# Reading a minibinder's interface with a cyclic nucleotide-binding protein

The starting design is an 84-residue minibinder that lays two helices against its target, a cyclic nucleotide-binding domain-containing protein from Verrucomicrobiae.

Target sequence: MNEAALIEVLRASSDFSSVSERSLGELVRSGTVREPAVGTEIVSQGEPSQQLWILLSGGLDILIGGEPINQVSRPGEVVGQISAVSMTPATATVRIASASTCLCIPHRALHQLFGAYPDLAEALLRSMAKYLGKR

Starting binder: MSKKEELIDLLIKQVVKIVALNPNKIKNWQKLFKDLLKLIEAIFDGDKKKIKKYGDKVLKDVKDMGKGAPEVIKKIKKILKKLN

Every structure and effect on binding here is a computed estimate, with nothing measured.

On binder helix 1, Ile12 and Val16 cover the target's Pro118 to Arg126 stretch, and Asp9 pairs with target Arg126. Helix 2 runs from target His111 to Arg135, presenting Phe33, Leu36, Leu37, Ile40 and Phe44 to a largely hydrophobic surface. Each mutant is made from, and compared with, the template, meaning the best design so far.

## The hydrophobic face and its edges

Q: How is binding affected by Leu36Gln/Glu41Asp?

A: Very negatively, the prediction says. On helix 2, Gln36 only grazes target Leu125, which leucine rested against. Asp41 keeps the salt bridge to target Arg135 but loses the packing, and binder Leu37 leaves target Leu132. A polar amide may suit this greasy surface poorly, though neither change is tested alone.

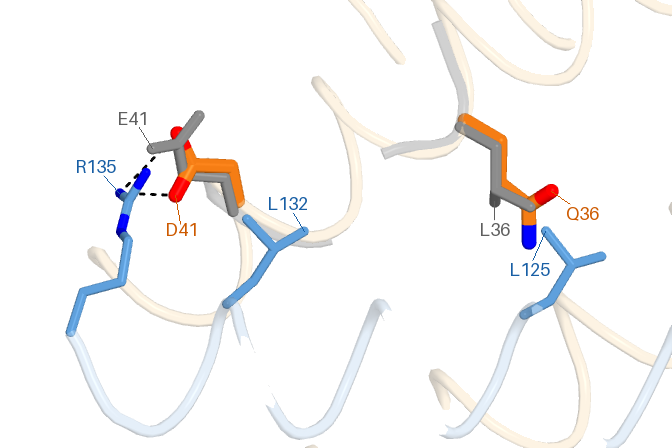
Leu36Gln/Glu41Asp near target Leu125, Leu132 and Arg135, with old side chains gray, new ones orange and target residues blue. Dashes in these pictures mark polar contacts in a single prediction; a bond that most other predictions lack is treated as absent in the text.

Q: True or false: Trp29Met/Ile43Val would outperform the template?

A: True, it is predicted to, and it becomes the template. On helix 2, Met29 keeps tryptophan's contact with target His111 but gives up Gly115, which binder Pro23 now reaches. Binder Lys34 gains target Ser86. Position 43 has no lasting contact either way. Slimmer side chains may let the binder settle, but the credit belongs to the pair.

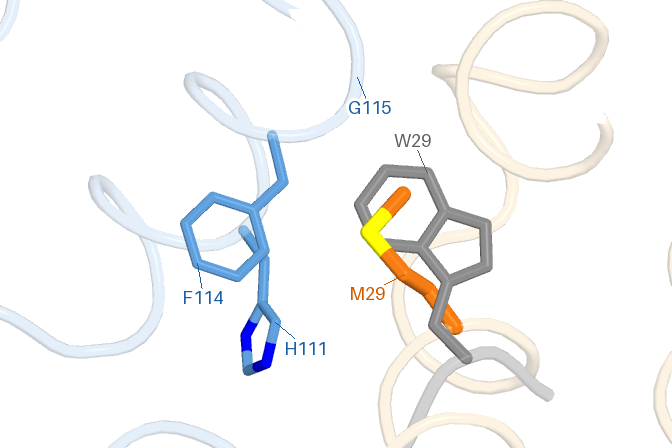
Trp29Met beside target His111, Phe114 and Gly115.

Q: Does Phe44Lys weaken binding?

A: Yes, in the prediction it does. Late in helix 2, phenylalanine covers target Leu132 and Gly133. Lysine keeps Leu132 and hydrogen-bonds to the backbone of target Ala129, while binder Glu41 and Asp45 lose their salt bridges to target Arg135. A charged chain is probably a poorer cover here than a flat ring.

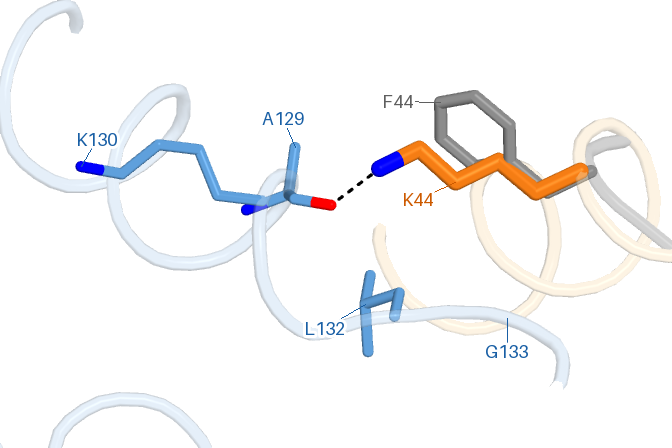
Phe44Lys near target Ala129, Leu132 and Gly133.

Q: Is Val16Leu/Phe44Met bad news for binding?

A: Yes, predicted binding suffers badly. On helix 1, Leu16 keeps target Ala121 and Glu122 but trades Pro118 for Leu125, which binder Leu36 loses. Met44 retains the ring's partners. Crowding by the longer leucine is plausible, but losing the ring could also matter.

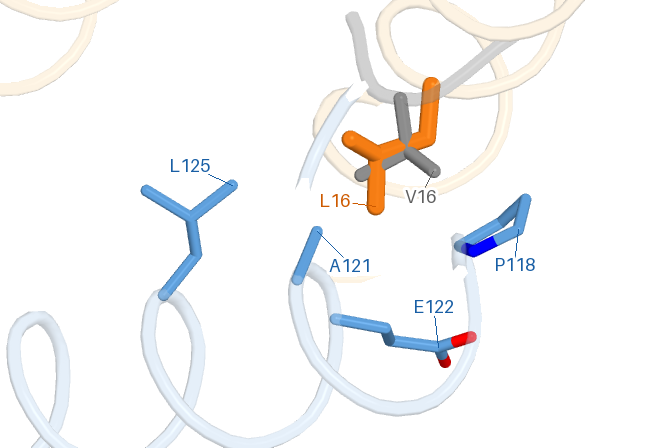
Val16Leu among target Pro118, Ala121, Glu122 and Leu125.

## Around the target's His111 and Glu122

Q: How is binding affected by Gln30Ser?

A: Hardly at all, as modelled. On helix 2, glutamine hydrogen-bonds to target His107 and leans on His111, whereas the shorter serine only brushes them. Those contacts appear dispensable.

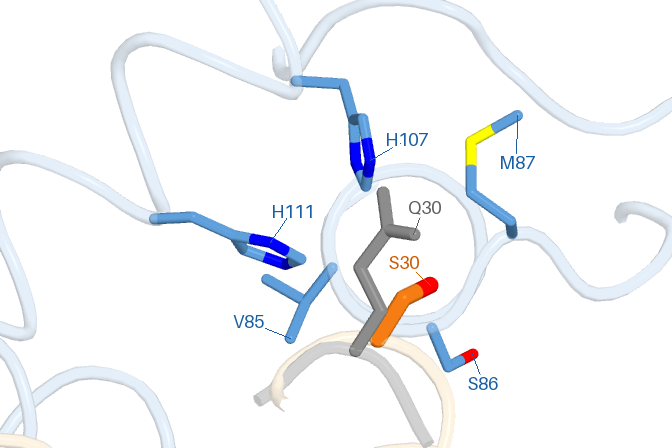
Gln30Ser near target Met87, His107 and His111.

Q: True or false: Ile26Met/Lys38Tyr would outperform the template?

A: False, a tie is predicted. On helix 2, Met26 adds target Gln112 to its His111 contact, and Tyr38 reaches target Thr88 where lysine had no regular partner. Extra contacts need not mean a better design.

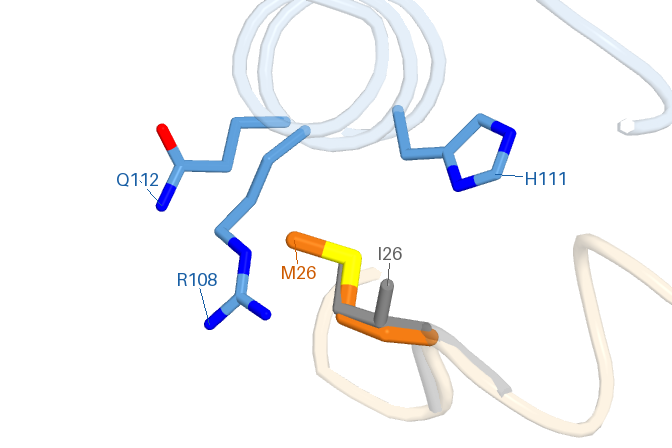
Ile26Met beside target His111 and Gln112.

Q: Does Ile12Asn/Glu41Ala weaken binding?

A: No, predicted binding looks unaffected. Asn12 keeps target Leu125 but drops Glu122 and Arg126. Ala41 replaces the salt bridge to target Arg135 with a backbone hydrogen bond. A new salt bridge from binder Lys13 to target Glu122 may compensate.

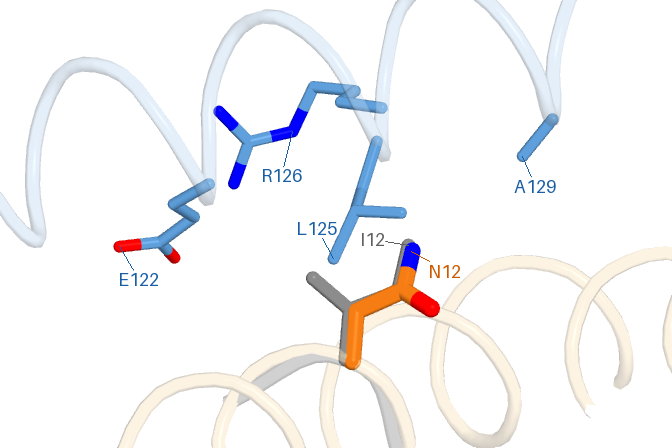
Ile12Asn near target Glu122, Leu125 and Arg126.

Q: Is Lys13Gly/Ile26Thr bad news for binding?

A: No, the prediction is neutral. Gly13 removes a positive charge on helix 1 near target Arg126, and Thr26 still meets target His111. Any relief from repulsion may be offset by glycine's reluctance to form a helix.

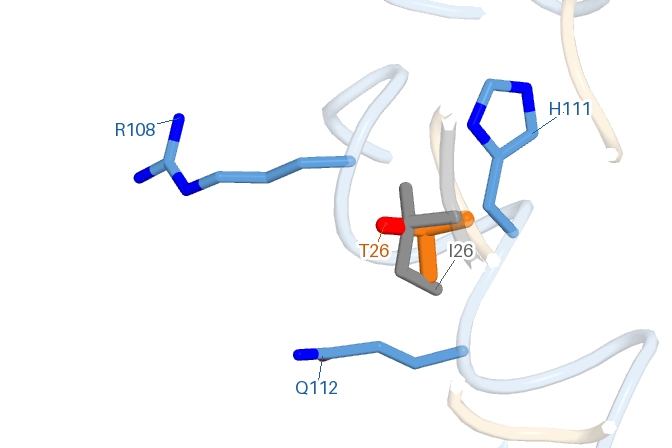
Ile26Thr beside target Arg108, His111 and Gln112.

Q: How is binding affected by Pro23Ala?

A: It isn't, really, in the model. In the loop between the helices, alanine touches target Gly115 just as proline does, so the rigid ring seems unnecessary.

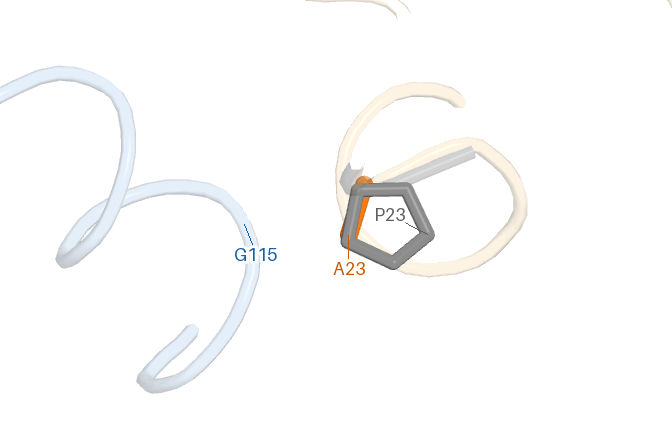
Pro23Ala against target Gly115.

## Along the two binder helices

Q: True or false: Asp45Tyr would outperform the template?

A: False, the two are expected to tie. Late in helix 2, aspartate's salt bridge to target Arg135 gives way to a glancing tyrosine contact. This pairing apparently adds little.

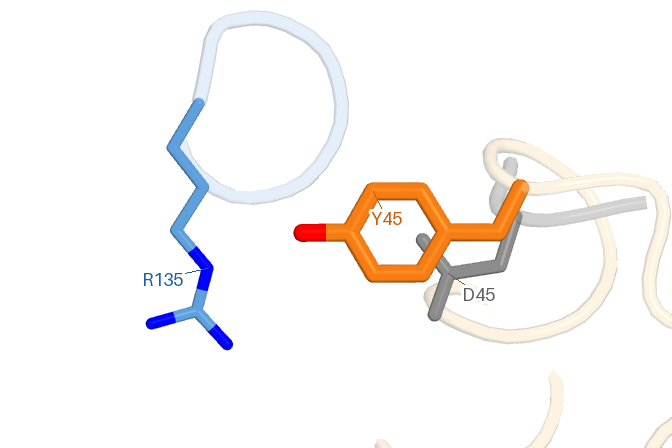
Asp45Tyr near target Arg135.

Q: Does Ile12Phe/Met29Gln weaken binding?

A: Yes, the predicted loss is large. Phe12 keeps target Leu125 and Arg126 but shifts from Glu122 to Ala129, while Gln29 scarcely meets target His111. Binder Pro23, Lys34 and Leu36 all lose contacts. The bulky ring may displace the binder, although glutamine could share the blame.

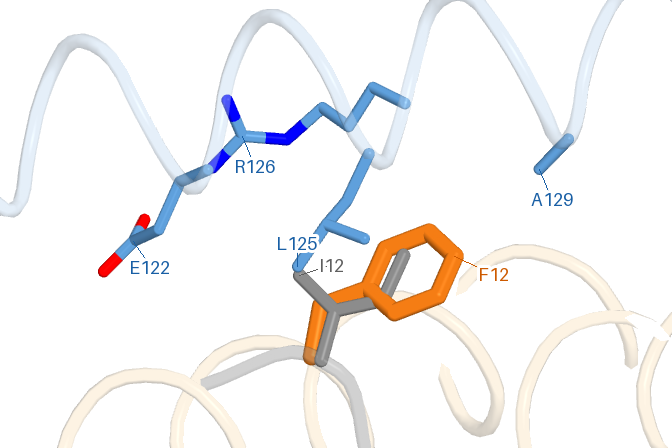
Ile12Phe among target Glu122, Leu125, Arg126 and Ala129.

Q: Is Lys34Arg bad news for binding?

A: No, it computes as neutral. Both long, positive side chains reach from helix 2 to target Ser86 and Thr88.

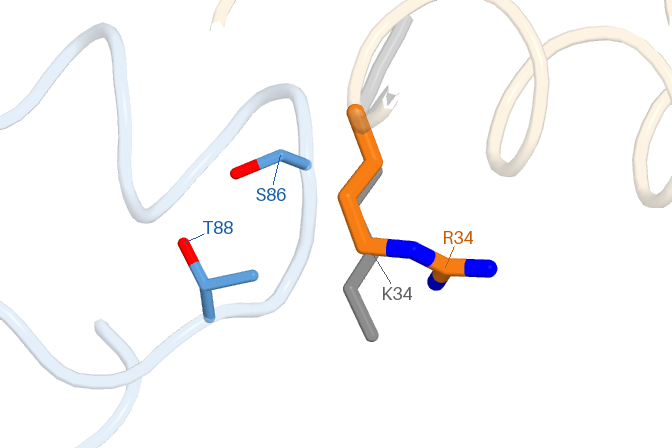
Lys34Arg beside target Ser86 and Thr88.

Q: How is binding affected by Met29Ala?

A: Very little, by prediction. Alanine loses target His111, as does binder Ile26. Methionine's own contact thus seems inessential, suggesting that any earlier benefit here came from removing tryptophan.

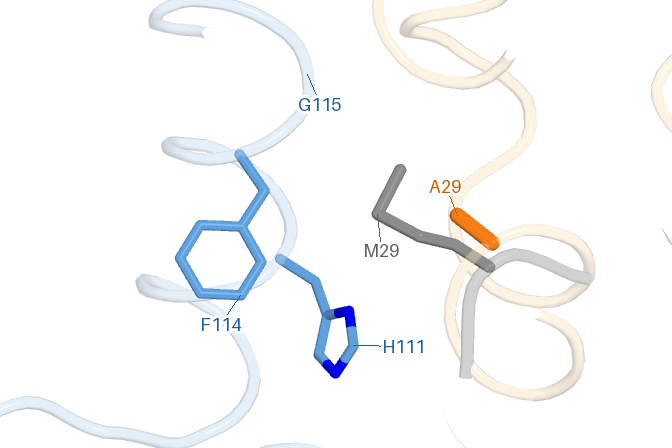
Met29Ala near target His111, Phe114 and Gly115.

Q: True or false: Leu36Phe would outperform the template?

A: False, they are modelled as level. Phenylalanine loses leucine's hold on target Leu125 at no evident cost. Losing that contact is therefore unlikely to explain the earlier drops by itself, and staying hydrophobic may matter more.

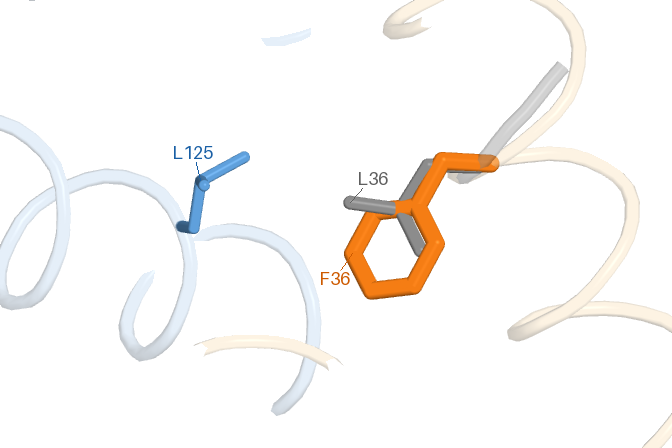
Leu36Phe near target Leu125.

Q: Does Ile40Leu weaken binding?

A: No, it is expected to hold steady. On helix 2, leucine keeps target Ala129 and lets go of Leu132, while binder Phe44 gains Ala129. Either hydrophobic shape seems to fit.

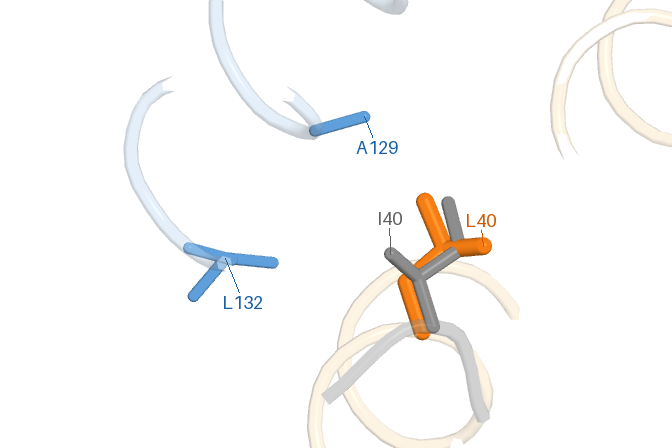
Ile40Leu beside target Ala129 and Leu132.

## The middle of helix 2 and the interface rim

Q: Is Leu37Tyr bad news for binding?

A: No, good news: predicted binding rises, and this mutant becomes the template. Tyrosine keeps leucine's contacts with target Met128 and Leu132 and adds Ile82, Ser86 and Thr88. Its ring probably fills spare room, with a hydroxyl that suits the polar serine and threonine. Elsewhere, binder Met29 gains target Phe114, while Ile26 and Phe33 leave target His111.

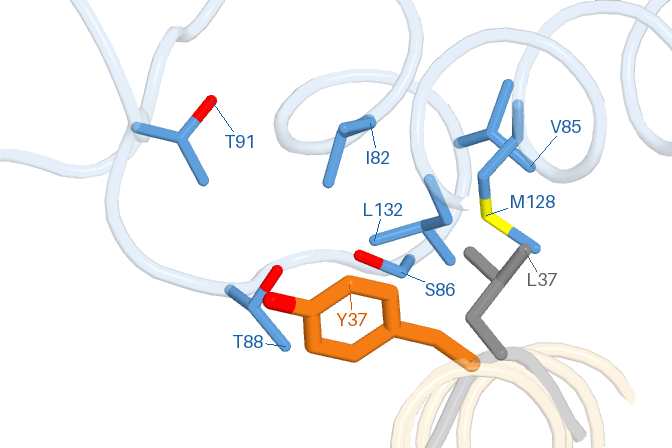
Leu37Tyr among target Ile82, Ser86, Thr88, Met128 and Leu132.

Q: How is binding affected by Ile26Arg/Met29Ile?

A: The prediction barely moves. Arg26 meets target Gln112 as isoleucine does, while Ile29 gives up target His111 and Phe114. The start of helix 2 again looks forgiving.

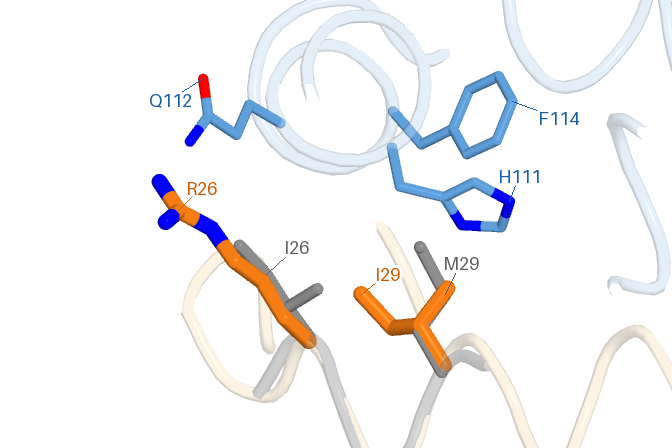
Ile26Arg/Met29Ile near target His111, Gln112 and Phe114.

Q: True or false: Ile12Arg/Ala20Ile would outperform the template?

A: False, it is predicted to fall far short, and no reliable binding arrangement emerges. In the template, Ile12 lies against target Glu122, Leu125 and Arg126, and Ala20, also on helix 1, against Pro118. Arginine might repel Arg126 and isoleucine might crowd Pro118, but there are no dependable new contacts to confirm either.

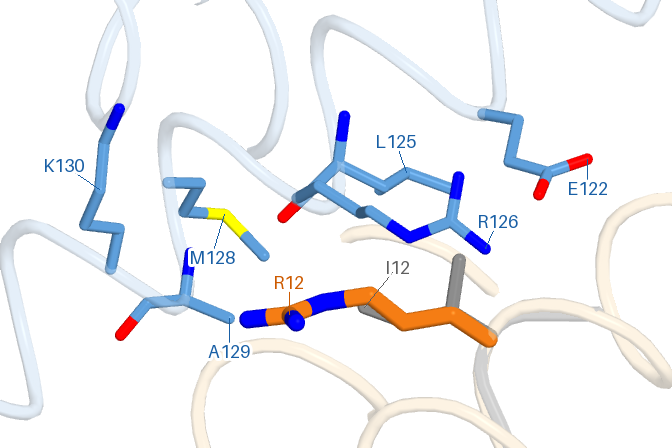
Ile12Arg, laid onto the earlier design's pose, near target Glu122, Leu125 and Arg126.

Q: Does Ile26Leu/Glu41Lys weaken binding?

A: No, computed binding stays about the same. Leu26 moves from target Gln112 to His111. Lys41 only skims target Leu132, and the salt bridges from binder positions 41 and 45 to target Arg135 both vanish. That suggests Phe44Lys suffered more from the swap at position 44 itself than from losing those bridges.

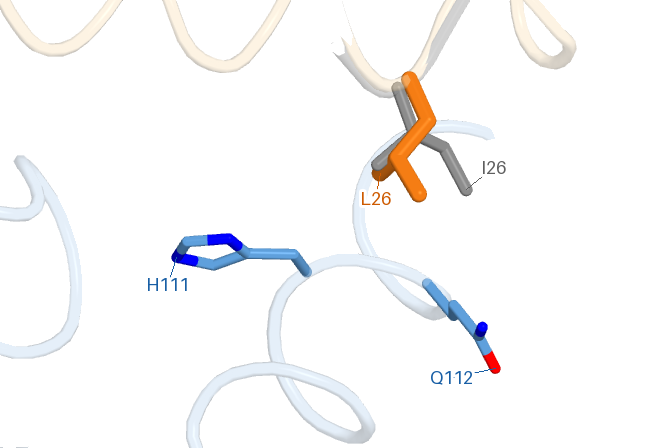
Ile26Leu beside target His111 and Gln112.

## What this target wants

The best design carries Trp29Met/Leu37Tyr/Ile43Val and is predicted to be far better than the start, with a confidently modelled interface.

Final binder: MSKKEELIDLLIKQVVKIVALNPNKIKNMQKLFKDLYKLIEAVFDGDKKKIKKYGDKVLKDVKDMGKGAPEVIKKIKKILKKLN

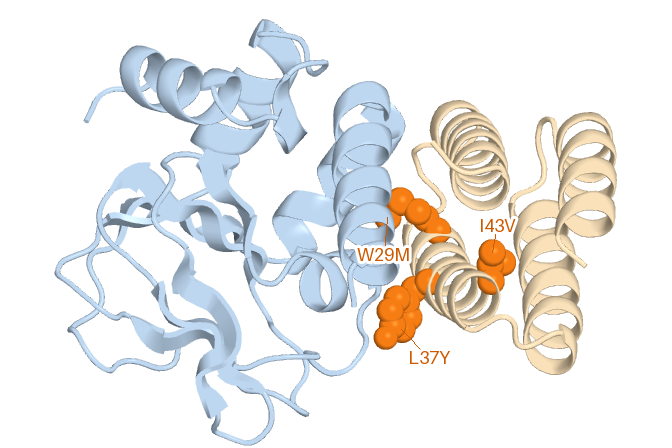
The final complex, with the target pale blue, the binder pale orange and side chains that differ from the start as orange spheres.

The predictions favor a hydrophobic face over target Leu125, Met128, Ala129 and Leu132, anchored by aromatic rings. Tyrosine at binder position 37 is the one isolated gain, and phenylalanine at 44 beats lysine. Positions 36 and 40 accept the hydrophobic alternatives tried. Binder Phe33 sits against target Phe114 and Leu125 but is never varied.

On helix 1, they favor keeping Ile12, Val16 and Ala20 compact. Every mutant enlarging one of these fares far worse, as does the one with glutamine at 36, though each carries a second change. They also favor methionine over tryptophan at 29, as tested together with Val43, and alanine or isoleucine serves about as well there.

Binder positions 23, 26, 30, 34, 41 and 45 look permissive, and salt bridges to target Arg135 seem optional. What the predictions mainly discourage is added bulk on helix 1's contact face and charge in place of the ring at 44.